Editing a nanobody against an aminoglycoside phosphotransferase domain-containing protein from Anaerolineae

Target sequence: MSSLGRLPAQERQRLIRPLLDWLAQAGQQVDCQWGGWRITRVGGGGSNLLYRVTNSAHDLAIKFTLRDARDRAGREYAALCVLQEAGLAVAPEPILLDRTSYAQPVVVQTWLDGKVSATPPTSDADWRKLVQHFA

Starting nanobody, numbered sequentially along the chain: QVQLVESGGGLVQPGGSLRLSCAASGITLSDKFVGWYRQAPGKQRELVARSLTPVVTRYADSVKGRFTISRDNDKSTVYLQMNSLKPEDTAVYYCNIKGPEDYFDDDAGSWGQGTQVTVSS

Predicted structure:
């Protein structure tokens, strides 16, 4: 199966966009099905929303996060990209970053138990720890 | 609105050095990947170097140890220092700036018009 994150952005958006549009309007749900996806709201606090979404081909995490001046979503997604390029199979695969279409920035990645929440790197020391830990 | 302009190319003998510059306007470099690609006649464009920070930087195997990508975010400028140049480095070199959403799409982002580098006796 090809890596979803390696497809052109238009193809990734075609698959994922309808689901994101629906989730952005549906509010919080504990367990439901829509558009061929099984959707589970996974824990976490505050205004951050985390969903696990599955179908026969994919098992994904969708994260709606607070918009901030430091582009937390962008930094988180960049970290996933760097880790995937480094060949670290134990890290979630980055699928899609959308910072503009919804009230909250959105990160989509593959689901990996225990790997859906992380503090994004902000300094050279943070980046060095991330690369060193997974190198 | 976004404009990237490369400079610093030219003709150089094997073993020589060149420093390419890419002046960016209409775009902020912070938290973006900057990169250099090259395309020789009749070949596909290939990645030469890509960088997010000095620590998070990758090079094509063919240029490791010889080329260094750098940036100055305050001047909105990207650089490529090319040392120990070889005839096979002859190509048009393109500056690229992209956000993390396009990391694996070699065609995405903002591009300059290119600067010719020719390595010949």
């Amino acid at each position: 199966m090809s890596s979803l994150g390696r497809l052109p952005a238009q193809e990734r958006q075609r698959l994922i966009r309808p689901l994101l549009d629906w989730l952005a309007q549906a509010g919080q749900q504990v367990d439901c099905q829509w558009g061929g996806w099984r959707i589970t709201r996974v824990g976490g606090g505050g205004s951050n929303l985390l969903y696990r979404v599955t179908n026969s081909a994919h098992d994904l995490a969708i994260k709606f996060t607070l918009r901030d001046a430091r582009d937390r979503a962008g930094r988180e997604y960049a970290a996933l990209c760097v880790l995937q390029e480094a060949g670290l199979a134990v890290a979630p695969e980055p699928i899609l970053l959308d910072r503009t279409s919804y009230a909250q920035p959105v990160v989509v990645q593959t689901w990996l138990d225990g790997k859906v929440s992380a503090t994004p790197p902000t300094s050279d020391a943070d980046w060095r720890k991330l690369v060193q830990h997974f190198a | 609105q976004v404009q990237l302009v490369e400079s610093g190319g030219g003709l150089v003998q094997p073993g020589g050095s060149l420093r390419l510059s890419c002046a960016a306007s209409g775009i902020t470099l912070s938290d973006k990947f900057v990169g250099w690609y090259r395309q020789a006649p009749g070949k596909q464009r290939e990645l030469v170097a890509r960088s997010l920070t000095p620590v998070v930087t990758r090079y094509a195997d063919s240029v490791k140890g010889r080329f260094t990508i750098s940036r100055d975010n305050d001047k909105s400028t990207v650089y490529l220092q090319m040392n120990s140049l070889k005839p096979e480095d002859t190509a048009v070199y393109y500056c690229n700036i992209k956000g993390p959403e396009d990391y694996f799409d070699d065609d995405a982002g903002s591009w300059g018009q290119g600067t010719q580098v020719t390595v010949s006796s």

All structures here are predictions, and every effect on binding is computed from them rather than measured.

1. Q: The nanobody's Glu101, in CDR3, rests against the target's Leu97 and forms a salt bridge with Arg99. What does E101D do?

A: Computed binding goes down sharply, and the complex can no longer be modelled reliably. Aspartate keeps the charge but is one carbon shorter, so reach probably matters here. The starting design remains the parent sequence.

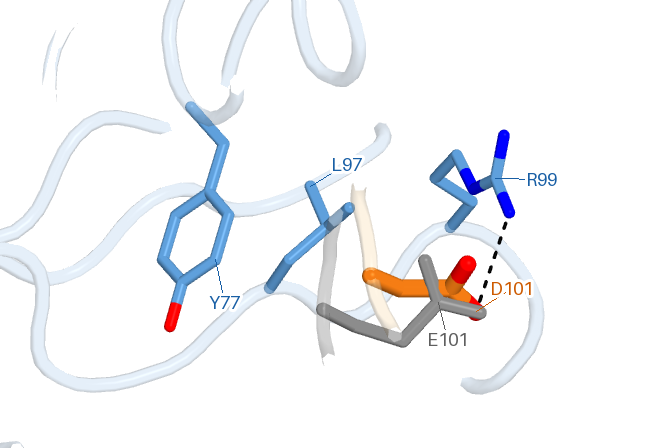
E101D near the target's Tyr77, Leu97 and Arg99, with the old side chain gray, the new one orange and target residues blue. Here and below, any dashes link polar atoms that lie close in one sampled model; the text counts only contacts that most of the models share.

2. Q: In CDR2, Arg58 lies against the target's helical Glu85 and pairs with its charge. How does R58F fare?

A: Predicted affinity rises. Phe58 gives up the salt bridge but covers the target's Glu85 and Ala86. Nearby, the binder's Leu52 shifts from target Trp127 to Val82, and Phe33 from Val82 to Cys81. This repacking may outweigh the lost charge pair. R58F enters the parent sequence.

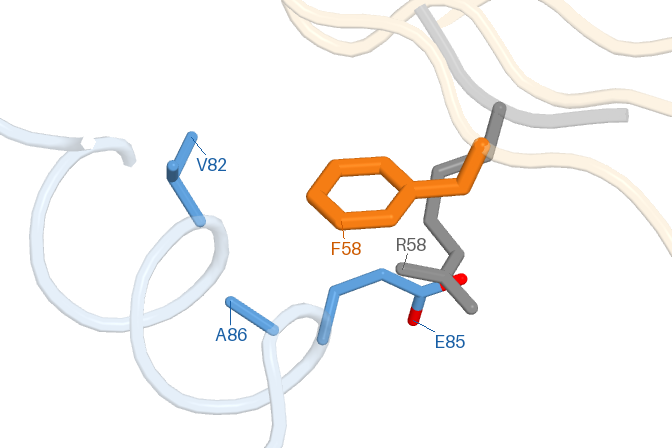
R58F beside the target's Val82, Glu85 and Ala86.

3. Q: Val56 in CDR2 sits against the target's Val82, Trp127 and Val131. Tyr103 in CDR3 contacts Cys81, Gln84 and Glu85, hydrogen bonding to Glu85's side chain and backbone. What follows from V56L with Y103L?

A: The pair is computed to be strongly unfavorable, leaving no dependable binding arrangement. Leu103 cannot make tyrosine's hydrogen bonds, and Leu56 may crowd its hydrophobic patch. Either could be responsible, and neither is kept.

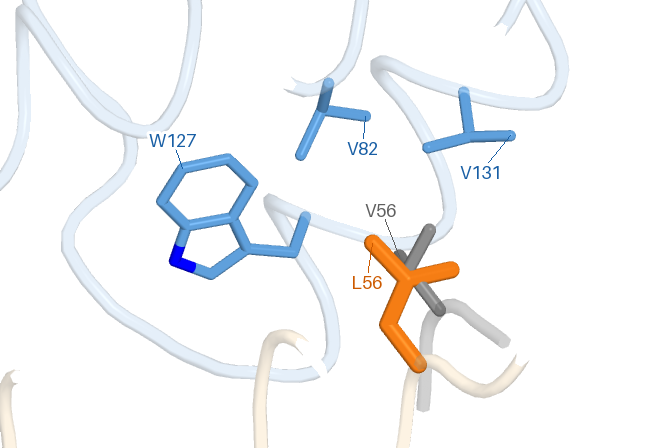
V56L among the target's Val82, Trp127 and Val131.

4. Q: Asp107 in CDR3 has no consistent contact with the target. What is the effect of D107E?

A: Computed binding is essentially unchanged. Glu107 also stays clear of the target, which likely explains why the extra length makes little difference. The parent sequence keeps Asp107.

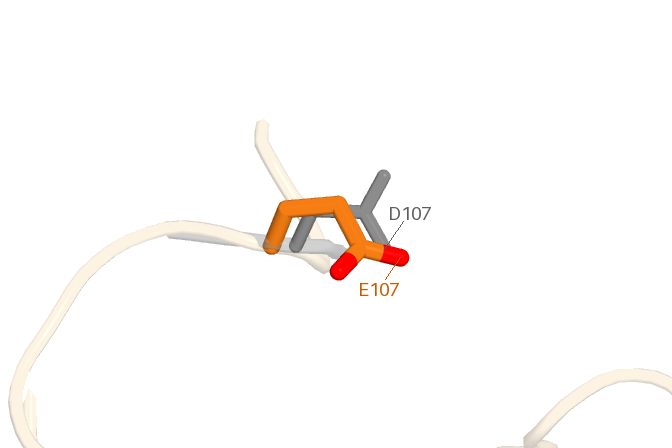
D107E, with no target residue close enough to be drawn.

5. Q: Leu52 in CDR2 touches the target's Val82 and Glu85, while Tyr103 spans Cys81, Gln84 and Glu85. What happens with L52F and Y103N?

A: Predicted affinity falls. Phe52 keeps leucine's partners, but Asn103 reaches only Cys81, and the binder's Phe104 slips off target Gly5 and Pro94. A new salt bridge from binder Asp31 to target Arg99 and a backbone hydrogen bond from Glu101 to target Arg12 apparently cannot compensate. Both edits are dropped.

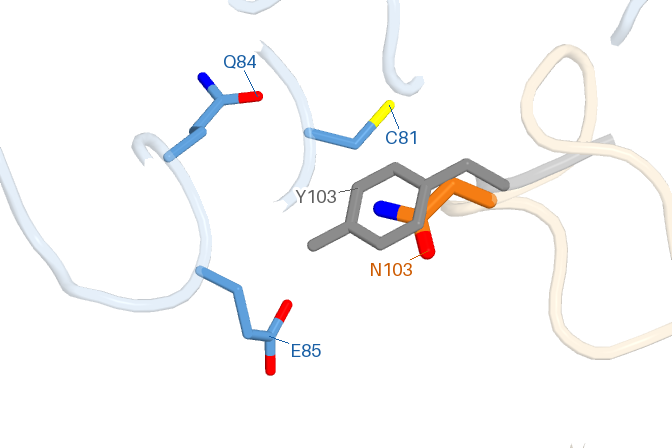
Y103N beside the target's Cys81, Gln84 and Glu85.

6. Q: Val55 in CDR2 leans on the target's helical Asp124 and Arg128, and Phe104 in CDR3 nestles among Gly5, Arg6, Gln84 and Pro94. How do V55S and F104I fare together?

A: Computed binding goes down steeply, and the nanobody's placement becomes uncertain. Serine offers less nonpolar surface and isoleucine lacks a flat ring, so packing may suffer at both sites. The parent sequence stands.

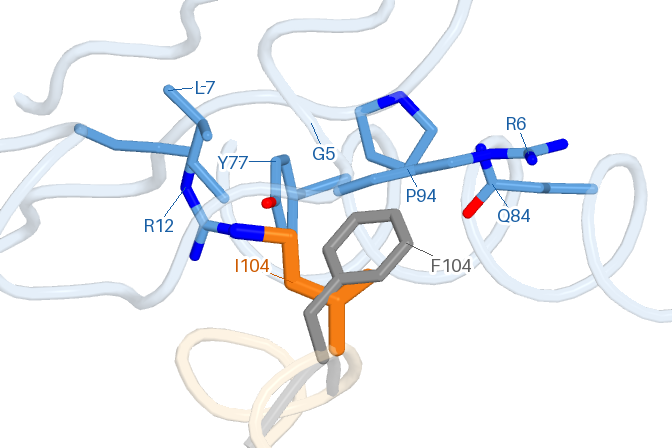
F104I with target residues including Gly5, Arg6, Gln84 and Pro94.

7. Q: Glu101 contacts the target's Leu97 and Arg99, and Phe104 meets Gly5, Arg6, Gln84 and Pro94. What comes of E101Y with F104I?

A: Predicted affinity falls a long way, with no trustworthy model of the complex. Tyrosine cannot form the salt bridge to Arg99, and isoleucine removes the ring at 104. Both losses are plausible causes, and neither edit is retained.

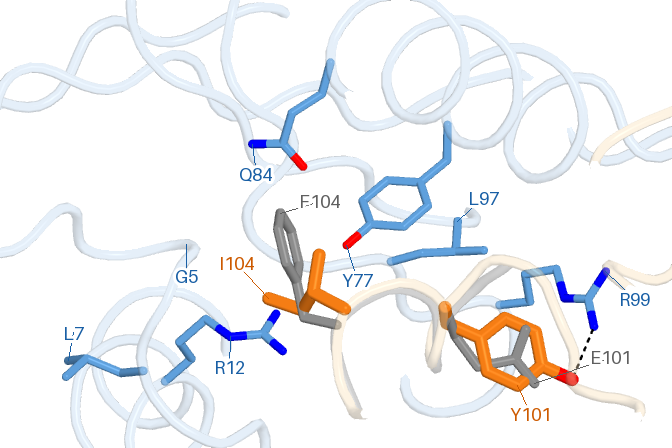
E101Y and F104I with target residues including Gly5, Gln84, Leu97 and Arg99.

8. Q: In CDR2, Pro54 just grazes the target's Asp124, while Val55 rests on Asp124 and Arg128. What do P54N and V55E do?

A: Together they are computed to be unfavorable. Asn54 hydrogen bonds to Asp124 and Glu55 forms a salt bridge with Arg128, but Glu55 also brings its negative charge close to Asp124. Repulsion, or the cost of stripping water from these polar groups, may outweigh the new bonds. Both edits are set aside.

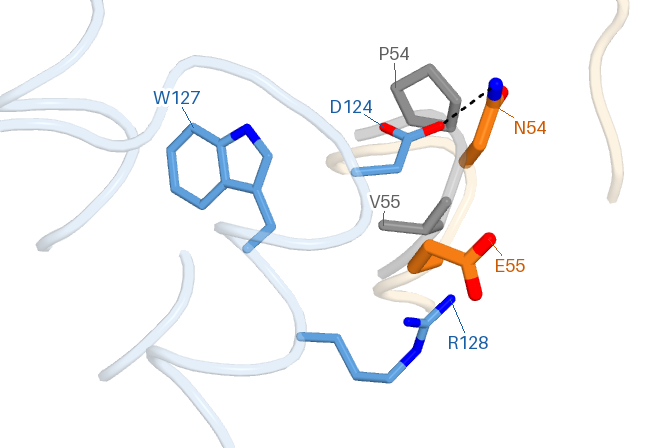
P54N and V55E facing the target's Asp124, Trp127 and Arg128.

9. Q: Phe58 covers the target's Glu85 and Ala86, and Tyr103 hydrogen bonds to Glu85 while touching Cys81 and Gln84. What is the result of F58H with Y103K?

A: Computed binding goes down by a wide margin. His58 hydrogen bonds to Glu85, but Lys103 leaves that residue, lying against target Tyr77 and bonding to Gln84 and the backbones of Gly5 and Pro94. The binder's Phe104 loses Gly5, Gln84 and Pro94, suggesting that lysine displaces it from its site. The parent sequence is unchanged.

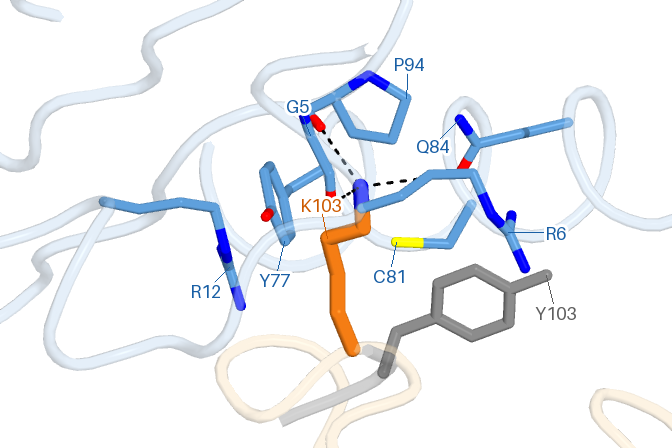
Y103K with target residues including Gly5, Tyr77, Gln84 and Pro94.

10. Q: Pro54 makes only glancing contact with the target's Asp124, and Phe104 sits among Gly5, Arg6, Gln84 and Pro94. How does P54D with F104W turn out?

A: Computed binding goes up. Trp104 keeps phenylalanine's partners, extends to target Glu93 and hydrogen bonds to the backbone of Pro94. Asp54 merely sits near the like-charged Asp124. The larger ring and its NH donor are the likelier source of the gain, though neither edit is tested alone. Both join the parent sequence.

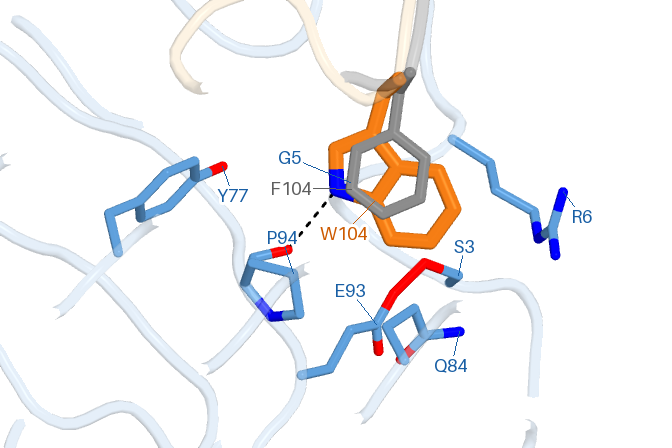
F104W with target residues including Gly5, Arg6, Gln84, Glu93 and Pro94.

11. Q: Val34 in CDR1 makes no lasting target contact, and Phe58 lies on the target's Glu85 and Ala86. What happens with V34M and F58R?

A: Predicted affinity rises. Met34 stays off the target, while Arg58 regains its salt bridge to Glu85. The binder's Leu52 adds target Cys81, and Val56 adds Val82 and Glu85, though Val55 leaves Asp124. Since trial 2 favors the opposite swap at 58, the preference may depend on the other edits, or Met34 may help indirectly. The contacts do not settle this. Both edits are carried forward.

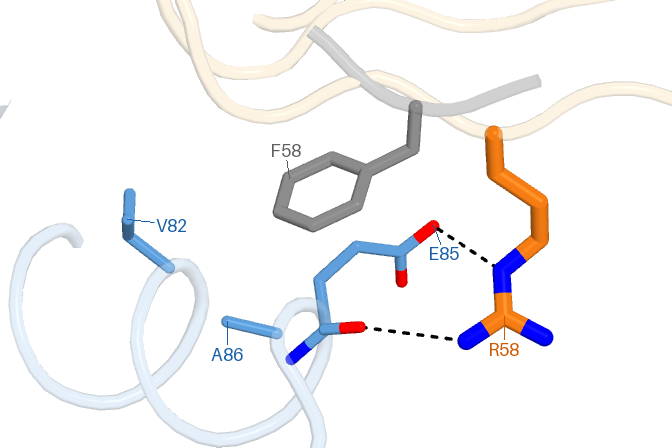
F58R beside the target's Val82, Glu85 and Ala86.

12. Q: Pro100 in CDR3 rests on the target's helical Ala78. Tyr103 touches Cys81, Gln84 and Pro94 and hydrogen bonds to Glu85. What do P100V and Y103W do?

A: The combination is computed to be highly unfavorable, and no reliable complex emerges. Valine may loosen a loop that proline holds in shape, while tryptophan is bulkier than tyrosine and lacks its hydroxyl. Neither edit is adopted.

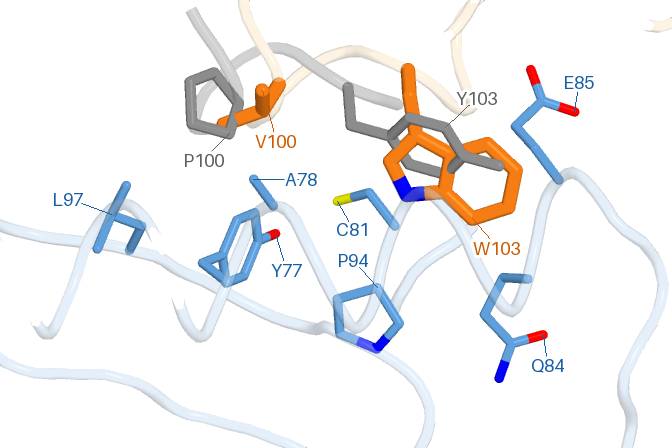
P100V and Y103W with target residues including Ala78, Cys81, Gln84 and Glu85.

13. Q: With Pro100 on the target's Ala78 and Tyr103 bonded to Glu85, what is the effect of P100E and Y103L?

A: Predicted affinity falls sharply, and where the nanobody sits is left in doubt. Glutamate would put a charge against a small nonpolar residue, and leucine would forfeit the hydrogen bonds to Glu85. Their shares of the loss cannot be separated. The parent sequence stays as it is.

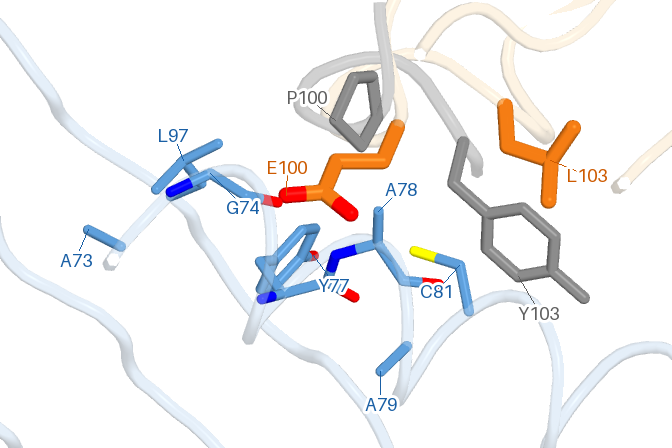
P100E and Y103L, overlaid on the parent's pose, with target residues including Gly74, Tyr77, Ala78 and Cys81.

14. Q: Phe33 in CDR1 lies against the target's Ala78 and Cys81, and Asp54 sits close to the target's Asp124. How do F33G and D54S fare?

A: Computed binding goes down greatly, without a credible bound structure. Serine should ease the charge repulsion at 54, so the likelier cause is the gap glycine leaves where a ring met the helix. Both edits are discarded.

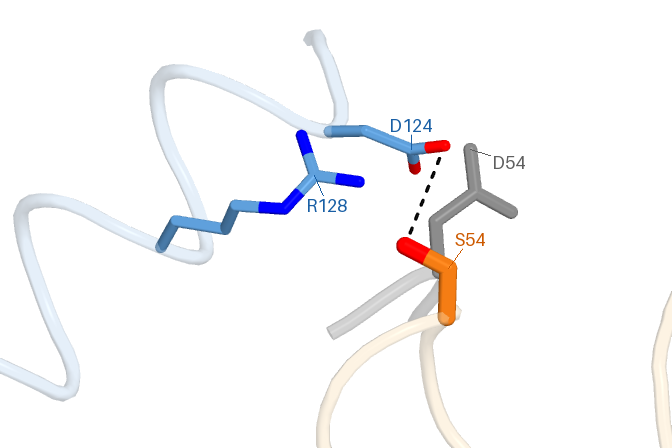
D54S near the target's Asp124 and Arg128.

15. Q: Tyr103 contacts the target's Cys81, Gln84, Glu85 and Pro94, and Asp105, also in CDR3, forms a salt bridge with Arg12. What follows from Y103M with D105S?

A: Predicted affinity falls substantially. Met103 retains only Cys81, and Ser105 has no stable partner. The binder's Trp104 also loses target Glu93 and Pro94, including the backbone hydrogen bond, which suggests that these CDR3 neighbors position one another. Neither edit is kept.

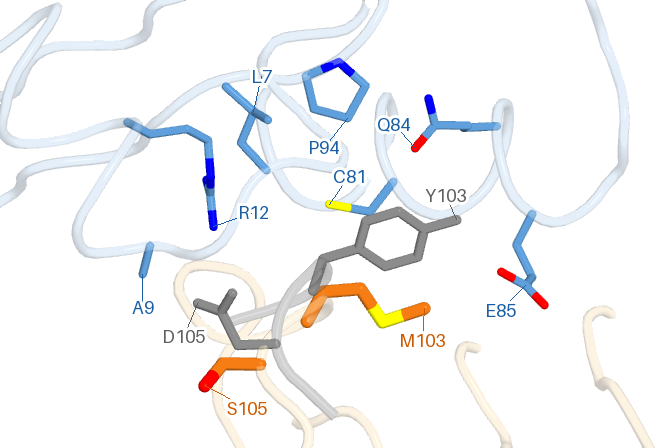
Y103M and D105S with target residues including Arg12, Cys81, Gln84 and Glu85.

The best design overall comes from trial 11. It differs from the start by V34M, P54D and F104W, its interface is modelled with confidence, and its predicted affinity is far higher.

Final nanobody: QVQLVESGGGLVQPGGSLRLSCAASGITLSDKFMGWYRQAPGKQRELVARSLTDVVTRYADSVKGRFTISRDNDKSTVYLQMNSLKPEDTAVYYCNIKGPEDYWDDDAGSWGQGTQVTVSS

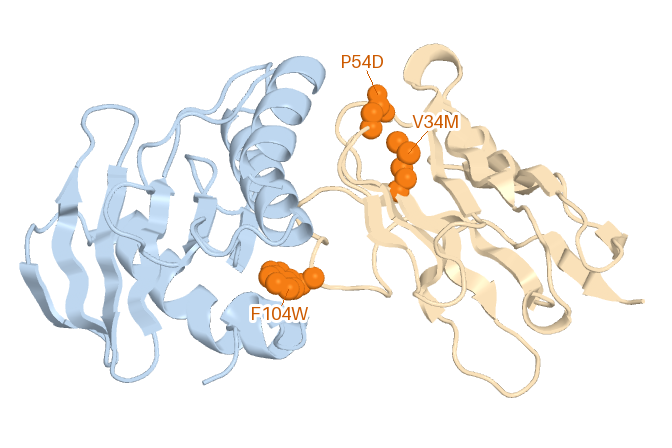
The whole final complex, with the target pale blue, the binder pale orange and side chains that differ from the start as orange spheres.

What does this target want from a binder? The predictions favor nonpolar cover for its helical Ala78, Cys81 and Val82, supplied by the binder's Phe33, Leu52, Val56 and Pro100, along with polar partners for its Glu85. Arg50 and Arg58 provide salt bridges there, although phenylalanine at 58 is favored in the starting context. Tyr103 offers both a ring and hydrogen bonds; every variant replacing it lowers computed binding, though each carries a second edit.

In CDR3, the models also favor a large aromatic at 104, with tryptophan able to bond to the backbone of target Pro94. They favor acids facing the target's arginines: a full-length glutamate at 101 for Arg99 and, less certainly, aspartate at 105 for Arg12.

The predictions argue against shortening Glu101, removing the rings at 33, 103 or 104, or replacing Pro100 or Val55 with the residues tried. Apart from the Glu101 warning, these rest on paired edits. New polar bonds that disturb existing packing appear to be a poor trade.